Reshaping a nanobody interface against YkoI

How can a binder cover a surface where hydrophobic side chains sit among serines, charged groups and exposed backbone? Burying nonpolar atoms is generally favorable, but a polar group taken out of water needs a new partner. That is the problem posed by this site of helices, strands and loops on the putative membrane protein YkoI from Kaistia.

The target sequence, which may be one domain of the protein: MSNALKPAVMALILLALSGAPAFANGCLSQSEARQAVQSGQAVSLSQLRAGIPGEVLSAQLCQSGGGLVYMVSVLVDGGQVKRLRVDATSGAVSGN

The starting nanobody: QVQLVETGGGLVQAGGSLRLSCAASGNIFSISIMGWFRQAPGKQRELVAAINREGTAKYADSVKGRFTISRDNTKGSVYLQMNSLKPEDTAVYYCAAFVEIDDYLKNEYWGRGTQVTVSS

The predicted pose of the binder on its target:
Amino acid sequence: MSNALKPAVMALILLALSGAPAFANGCLSQSEARQAVQSGQAVSLSQLRAGIPGEVLSAQLCQSGGGLVYMVSVLVDGGQVKRLRVDATSGAVSGN
Amino acid sequence: QVQLVETGGGLVQAGGSLRLSCAASGNIFSISIMGWFRQAPGKQRELVAAINREGTAKYADSVKGRFTISRDNTKGSVYLQMNSLKPEDTAVYYCAAFVEIDDYLKNEYWGRGTQVTVSS
């Protein structure tokens, strides 16, 4: 479709652009998380894995304070499950 | 989507044995880790045992040597053999499955739980 088309086409383009996620706080849907990783807004979990202690049980990409973090559950020695935050760009781990 | 159903709970005397079973349905070949968790009244849910696709198991210290986890990847089933049971093992036991969706998302799924009661 040409960009020279009717105002309805312009309204769809504007809705798509204005609908771009402006995450305040909350977790991304599967499709939003895929887009964030594919666009480079977040580093994939496998690339950050070496800095994460224990075995990763669950992970979800979430918005936190203007940036993206992985909310991760890990299984550590002794059978404990810990919830950690992993900065989705630097890999910095917090929240023991 | 994964659905989990636990069976095999019940009442048993201290020193006895019980075998828990959990059947997964849905996207069972996506399950990377399966495990058993338990929750006693007034306590937090805690790990009992977990097992990965390769059969490598981890156990809570309180159950090592008494409990054995095993897994059938073809059926999407996980089992917990509980021997030398103690009253302290009394809890609701939950089956869990951890599914790798992609390189940025691992979902967790839980069964409804099965009661295990160990009388002294």
């Amino acid at each position: 479709m040409s960009n020279a088309l009717k105002p309805a086409v312009m309204a769809l383009i504007l809705l798509a652009l204005s609908g771009a996620p402006a995450f305040a706080n909350g977790c991304l849907s599967q499709s939003e998380a895929r887009q964030a990783v594919q666009s480079g807004q977040a580093v994939s979990l496998s690339q950050l894995r070496a800095g994460i202690p224990g075995e990763v049980l669950s992970a979800q990409l979430c918005q936190s304070g203007g940036g993206l973090v992985y909310m991760v559950s890990v299984l550590v020695d002794g059978g404990q499950v810990k919830r950690l935050r992993v900065d989705a760009t630097s890999g910095a781990v917090s929240g023991n | 989507q994964v659905q989990l159903v636990e069976t095999g709970g019940g009442l048993v005397q201290a020193g006895g044995s019980l075998r828990l079973s959990c059947a997964a349905s849905g996207n069972i070949f996506s399950i990377s880790i399966m495990g058993w968790f338990r929750q006693a009244p007034g306590k937090q849910r805690e790990l009992v045992a977990a097992i990965n696709r390769e059969g490598t198991a981890k156990y809570a210290d309180s159950v090592k040597g008494r409990f054995t986890i095993s897994r059938d990847n073809t059926k999407g089933s996980v089992y917990l053999q509980m021997n030398s049971l103690k009253p302290e093992d009394t809890a609701v036991y939950y089956c869990a499955a951890f599914v790798e969706i992609d390189d940025y998302l691992k979902n967790e799924y839980w069964g409804r739980g099965t009661q295990v009661t160990v009388s002294s």

Every structure and binding effect described here is computed, and none is measured. Numbering is sequential along each chain, without an antibody scheme.

In the starting model, the binder's CDR3 loop meets both a target helix, around Q30 to V37, and a target strand, around V56 to Q60. Binder I33 in CDR1 lies against target E55 and L57, while binder F37, L47 and K58 between them cover target L75, G79 and V81. Each trial makes a substitution in the working design, the best so far, and is judged against it.

Trial 1. Problem: How does binding shift, if at all, with Y104L? Solution: It is predicted to shift sharply downward. Binder Y104, in CDR3, rests against A33, R34 and V37 of the target helix and Y70 of a target strand. With leucine, no reliable binding arrangement emerges, perhaps because a smaller, branched side chain cannot span these surfaces as the ring does.

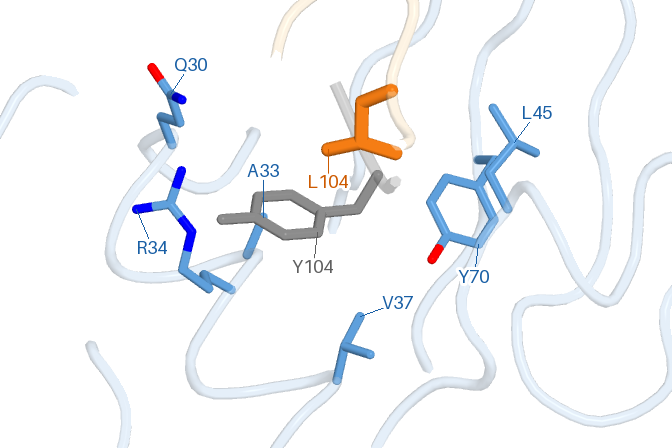
Y104L is shown near target A33, R34, V37 and Y70, with the old side chain in gray, the new one in orange and target residues in blue. Dashes in these pictures mark polar contacts in a single prediction; only those that persist from model to model count as bonds in the text.

Trial 2. Problem: Is the L105E variant likely to gain or lose affinity? Solution: It is expected to lose affinity. Binder L105, also in CDR3, lies against target Q30 and Q60, whereas glutamate only grazes Q30 and A59. The likely cost is a charge brought to the interface without a partner, along with the lost packing.

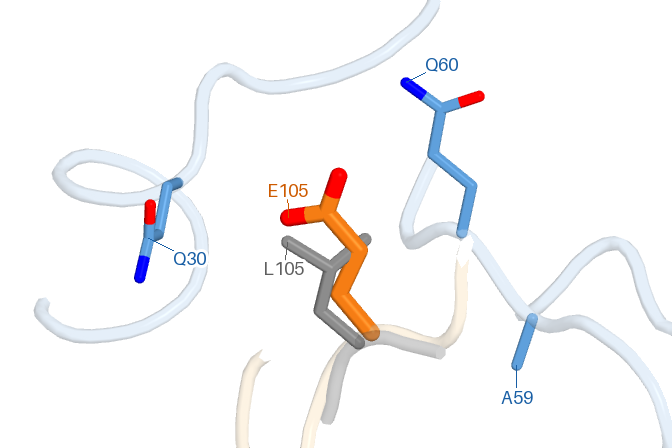
L105E is shown beside target Q30, A59 and Q60.

Trial 3. Problem: What is the verdict on F98I: tighter, looser or the same? Solution: Much looser, by prediction. Binder F98, early in CDR3, covers target L57, and with isoleucine the complex cannot be modelled with confidence. Both side chains are hydrophobic, so the ring's shape or reach seems to matter.

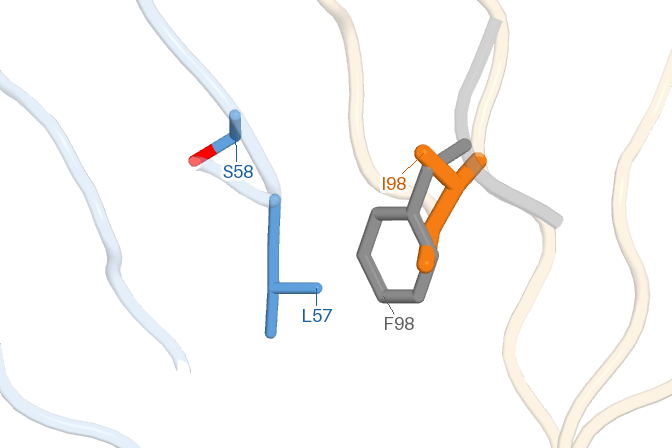
F98I is shown beside target L57 and S58.

Trial 4. Problem: Can you tell which way D103N moves binding, if it does? Solution: Predicted binding moves downward. In CDR3, binder D103 hydrogen-bonds to target S44 and S46, including the backbone of S46. Asparagine loses those bonds, though it still touches S46 and keeps the backbone-to-backbone bond with target L45. Since the two side chains are nearly the same size, the carboxylate appears to be the better acceptor for these clustered donors.

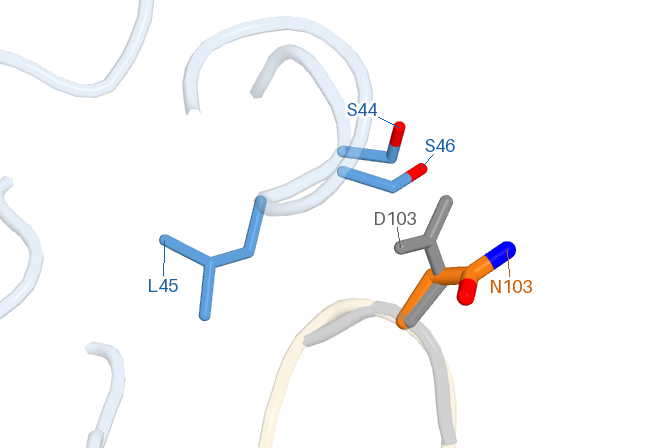
D103N is shown beside target S44, L45 and S46.

Trial 5. Problem: Should we expect L105H to gain or lose affinity? Solution: A loss is predicted. Histidine keeps the contact with target Q60 and hydrogen-bonds to the backbone of target L28, but gives up packing against Q30. Nearby, binder D103 loses its packing against target S44 and S46 and its bond to the S46 backbone. The new bond apparently does not repay the disturbance.

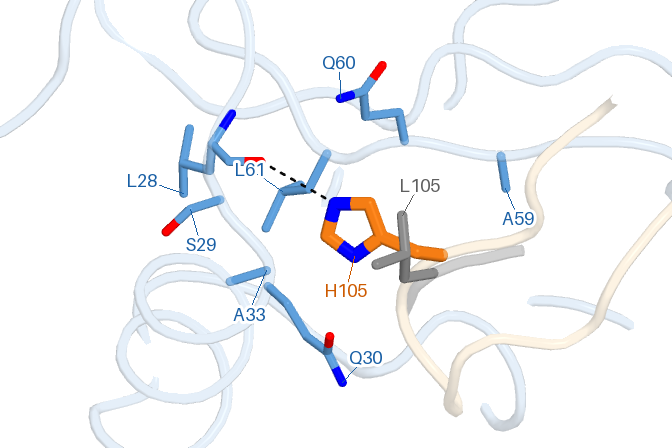
L105H is shown with target L28, Q30 and Q60.

Trial 6. Problem: Is binding tighter, looser or unchanged with D103F? Solution: It is computed to be far looser. The variant finds no dependable placement on the target. A phenyl ring cannot accept the hydrogen bonds that aspartate takes from target S44 and S46, and it may also crowd this polar spot.

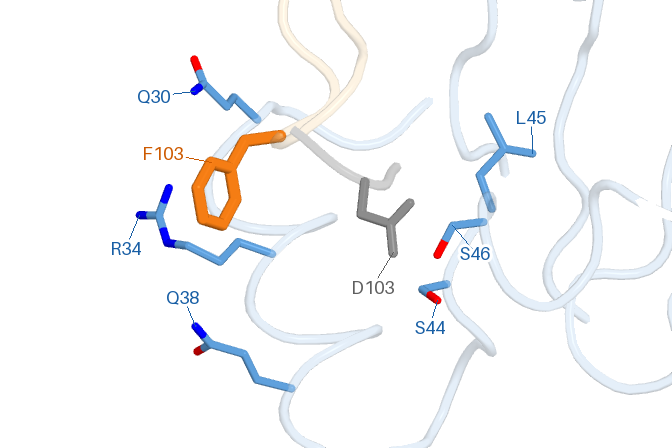
D103F, laid onto the earlier design's pose, is shown with target S44, L45 and S46.

Trial 7. Problem: Does F98Y shift binding, and in which direction? Solution: The predicted shift is upward. Tyrosine preserves the ring's contact with target L57 and also reaches S58. Its hydroxyl forms no modelled hydrogen bond to the target, so broader coverage of the strand is the plausible benefit. F98Y enters the working design.

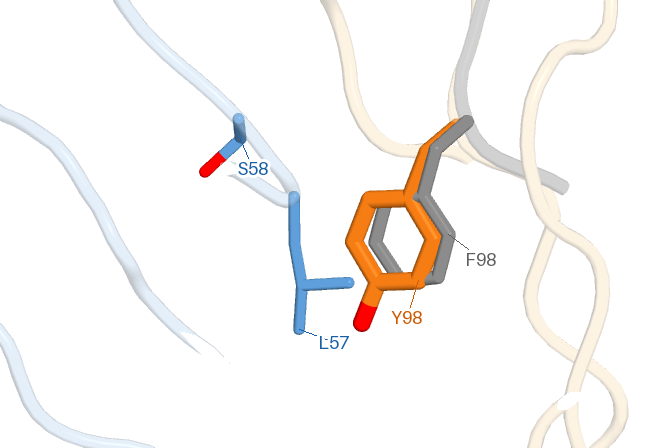
F98Y is shown beside target L57 and S58.

Trial 8. Problem: Is I33H likely to raise or lower affinity? Solution: It is predicted to raise it. In CDR1, isoleucine simply leans on target E55 and L57, while histidine stays against L57 and hydrogen-bonds to E55. Binder K58, in CDR2, also gains salt bridges to target E55 and D77, although binder K106 loses packing against target A59. Giving the acidic patch polar partners probably explains the gain, and I33H is carried forward.

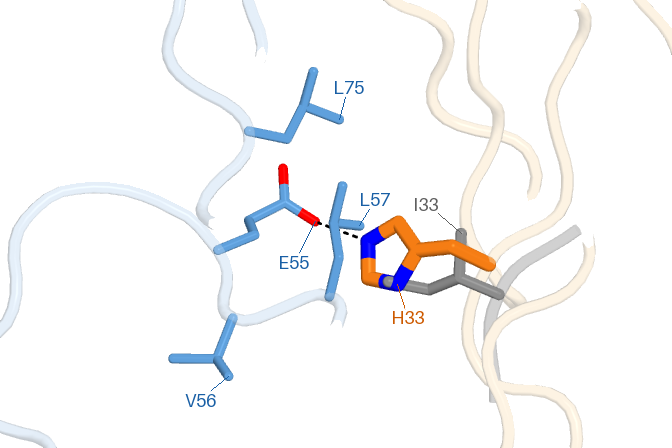
I33H is shown with target E55, V56, L57 and L75.

Trial 9. Problem: With H33 and Y98 in the binder, what is the verdict on L105E? Solution: Much looser, according to the prediction. Glutamate again trades leucine's packing against target Q30 and Q60 for glancing contact with Q30 and A59, and binder D103 loses packing against target S44. The contacts do not clearly explain why the penalty is larger this time.

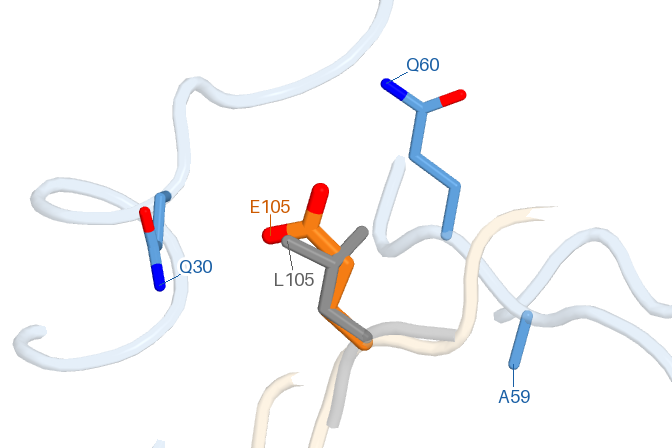
L105E is shown with target Q30, A59 and Q60.

Trial 10. Problem: How, if at all, does binding respond to L105N? Solution: Modelled binding falls steeply. Asparagine only brushes target Q30, A33 and A59. Binder D102 also loses a hydrogen bond to target Q30, and binder L47 loses contact with target V81. Because this side chain is neutral, charge alone seems unable to explain the losses at this position, and leucine's nonpolar fit is the likelier common factor.

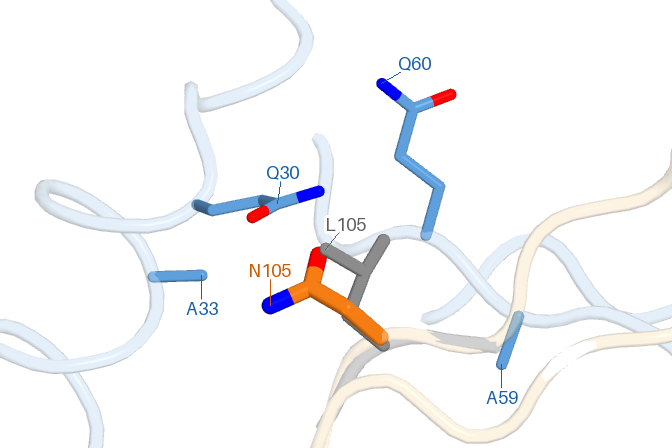
L105N is shown with target Q30, A33, A59 and Q60.

Trial 11. Problem: Would Y98D gain or lose affinity? Solution: A large loss is expected. Tyrosine covers target L57 and S58, but the aspartate variant yields no trustworthy complex. A short, charged side chain is presumably a poor cover for the target's leucine.

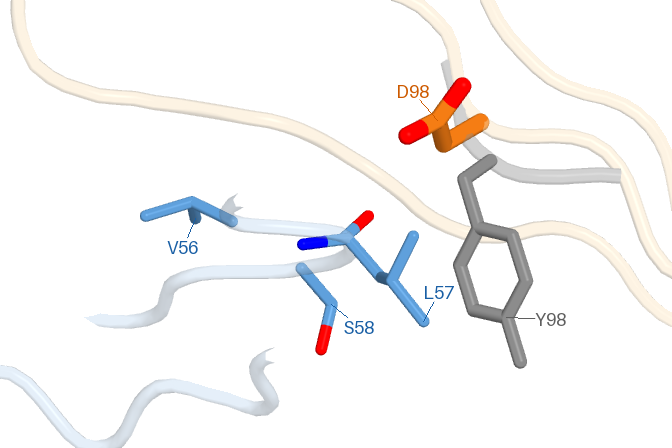
Y98D is shown beside target V56, L57 and S58.

Trial 12. Problem: Tighter, looser or the same with K106I? Solution: Tighter, by prediction. This CDR3 position keeps its backbone hydrogen bond to target A59 and its contact with S58, while its other packing partner changes from target L57 to L45. Isoleucine offers that leucine a hydrophobic surface and removes a charge from the interface, either of which may help. K106I joins the working design.

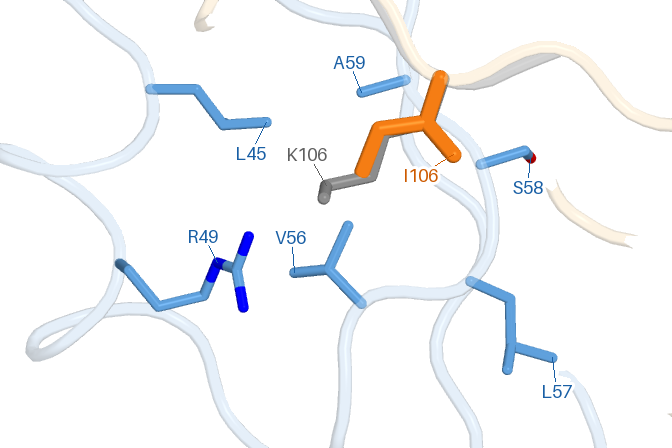
K106I is shown with target L45, L57, S58 and A59.

Trial 13. Problem: Which way, if any, does Y104N shift binding? Solution: The computed shift is far downward. Asparagine hydrogen-bonds to the backbone of target L45 but abandons the ring's contacts with A33, R34, V37 and Y70. Binder D102 loses its bond to target Q30, and binder D103 its bonds to target S44 and L45. The tyrosine may therefore help hold its neighbors in place.

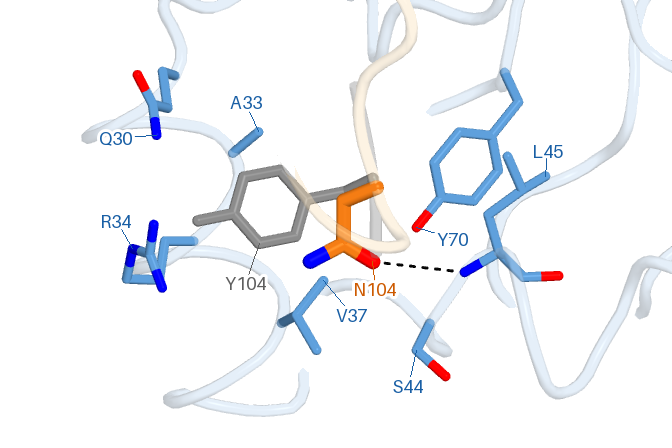
Y104N is shown with target A33, R34, V37, L45 and Y70.

Trial 14. Problem: Is affinity likely to rise or fall with Y104D? Solution: It is predicted to fall. Aspartate touches target S44 and bonds to the L45 backbone, but the ring's packing disappears and binder D103 loses much of its hydrogen bonding. A new salt bridge from binder D102 to target R34 may explain why the decline is milder than with asparagine or leucine.

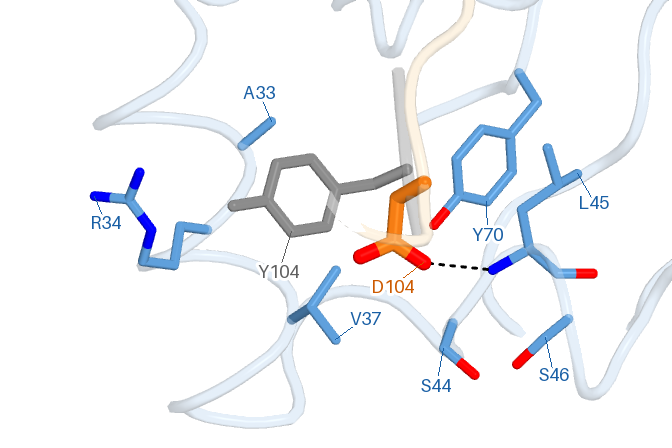
Y104D is shown with target R34, V37, S44, L45 and Y70.

Trial 15. Problem: What is the verdict on H33T? Solution: Looser, in the model. Like histidine, threonine hydrogen-bonds to target E55 and touches L57, so its own contacts do not explain the result. Binder K58, however, loses its salt bridge to target E55, suggesting that histidine supports a wider polar network.

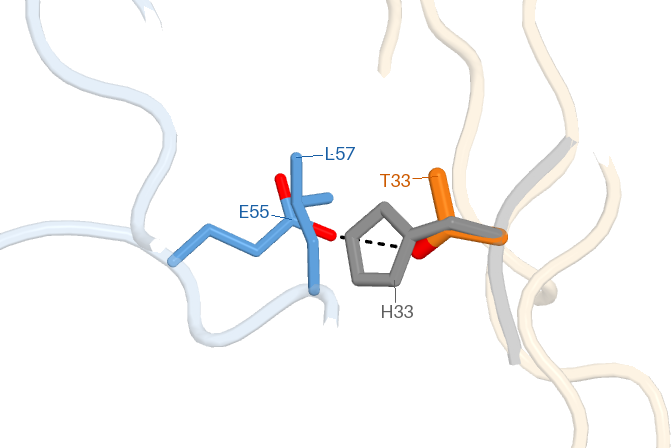
H33T is shown beside target E55 and L57, with the old binder laid onto the new pose.

Trial 16. Problem: Can you say how binding now shifts, if at all, with Y98F? Solution: It is predicted to shift downward. Phenylalanine keeps target L57 but no longer reaches S58, and binder H33 loses its contacts with target E55 and L57. New hydrogen bonds, from binder L47 to target G79 and binder E108 to target S58, apparently fail to compensate. The hydroxyl seems useful in this background too.

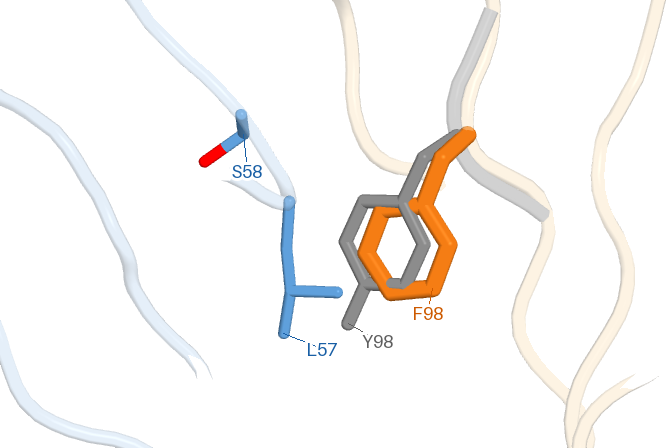
Y98F is shown beside target L57 and S58.

Trial 17. Problem: Does I106V stand to gain or lose affinity? Solution: A large loss is predicted. Isoleucine sits against target L45 and S58, while the valine variant has no convincing bound structure. Valine may be too short, but without reliable contacts, so large an effect from one carbon remains unexplained.

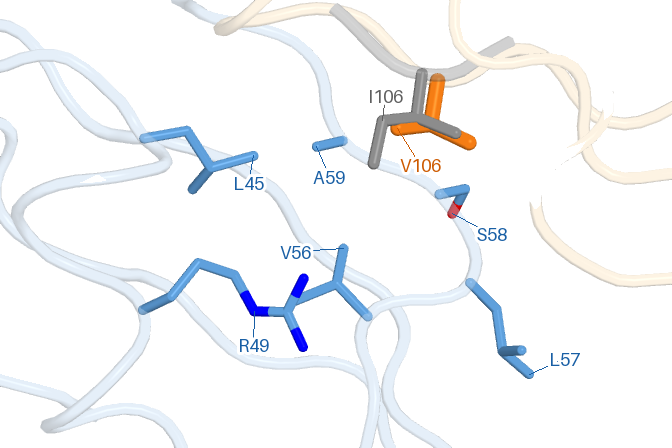
I106V is shown with target L45, S58 and A59.

Trial 18. Problem: Is Y98L tighter, looser or the same? Solution: It is modelled as far looser. Replacing the ring that covers target L57 and S58 leaves the binder without a confident placement. As with isoleucine here, hydrophobicity alone appears insufficient.

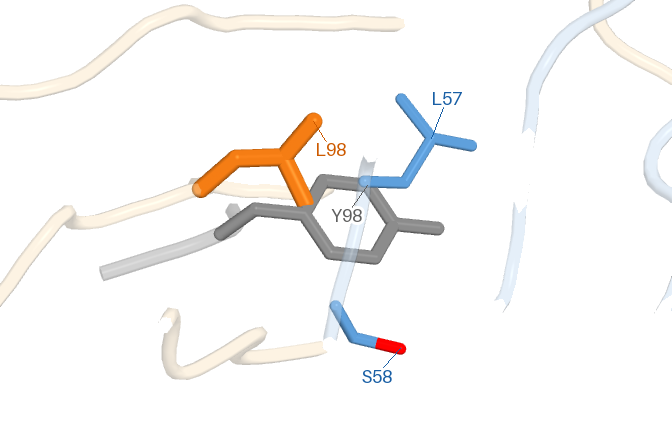
Y98L is shown beside target L57 and S58.

The best design overall carries I33H, F98Y and K106I, and is predicted to bind far better than the starting nanobody, with a confidently modelled interface.

Its sequence: QVQLVETGGGLVQAGGSLRLSCAASGNIFSISHMGWFRQAPGKQRELVAAINREGTAKYADSVKGRFTISRDNTKGSVYLQMNSLKPEDTAVYYCAAYVEIDDYLINEYWGRGTQVTVSS

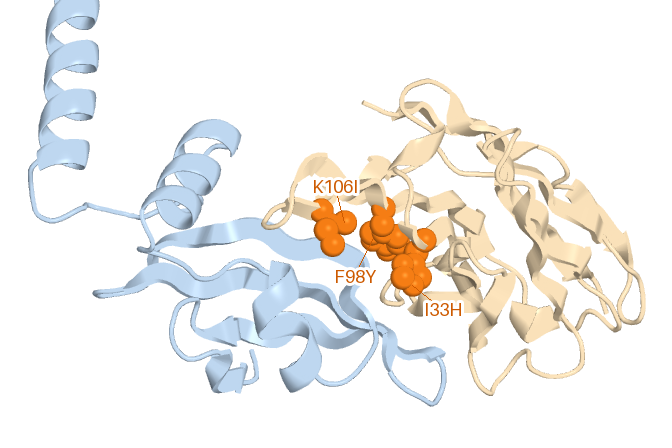
The whole final complex is shown with the target in pale blue, the binder in pale orange and the side chains that differ from the start as orange spheres.

What, then, does this target want from a binder? The predictions favor an interface carried largely by CDR3, with two aromatic rings: binder Y98 over target L57 and S58, and binder Y104 across target A33, R34, V37 and Y70. They favor aspartate at binder position 103 for target S44 and S46, leucine at 105 against target Q30 and Q60, and isoleucine at 106, which reaches target L45 while its backbone pairs with A59. At the target's acidic E55 and D77, they favor histidine at binder position 33, accompanied by salt bridges from binder K58.

The predictions argue against replacing either ring with an aliphatic or small polar side chain, removing the carboxylate at 103, making 105 polar or shortening 106. They also caution against trading established packing for a new hydrogen bond, especially when neighboring residues lose contacts in the exchange.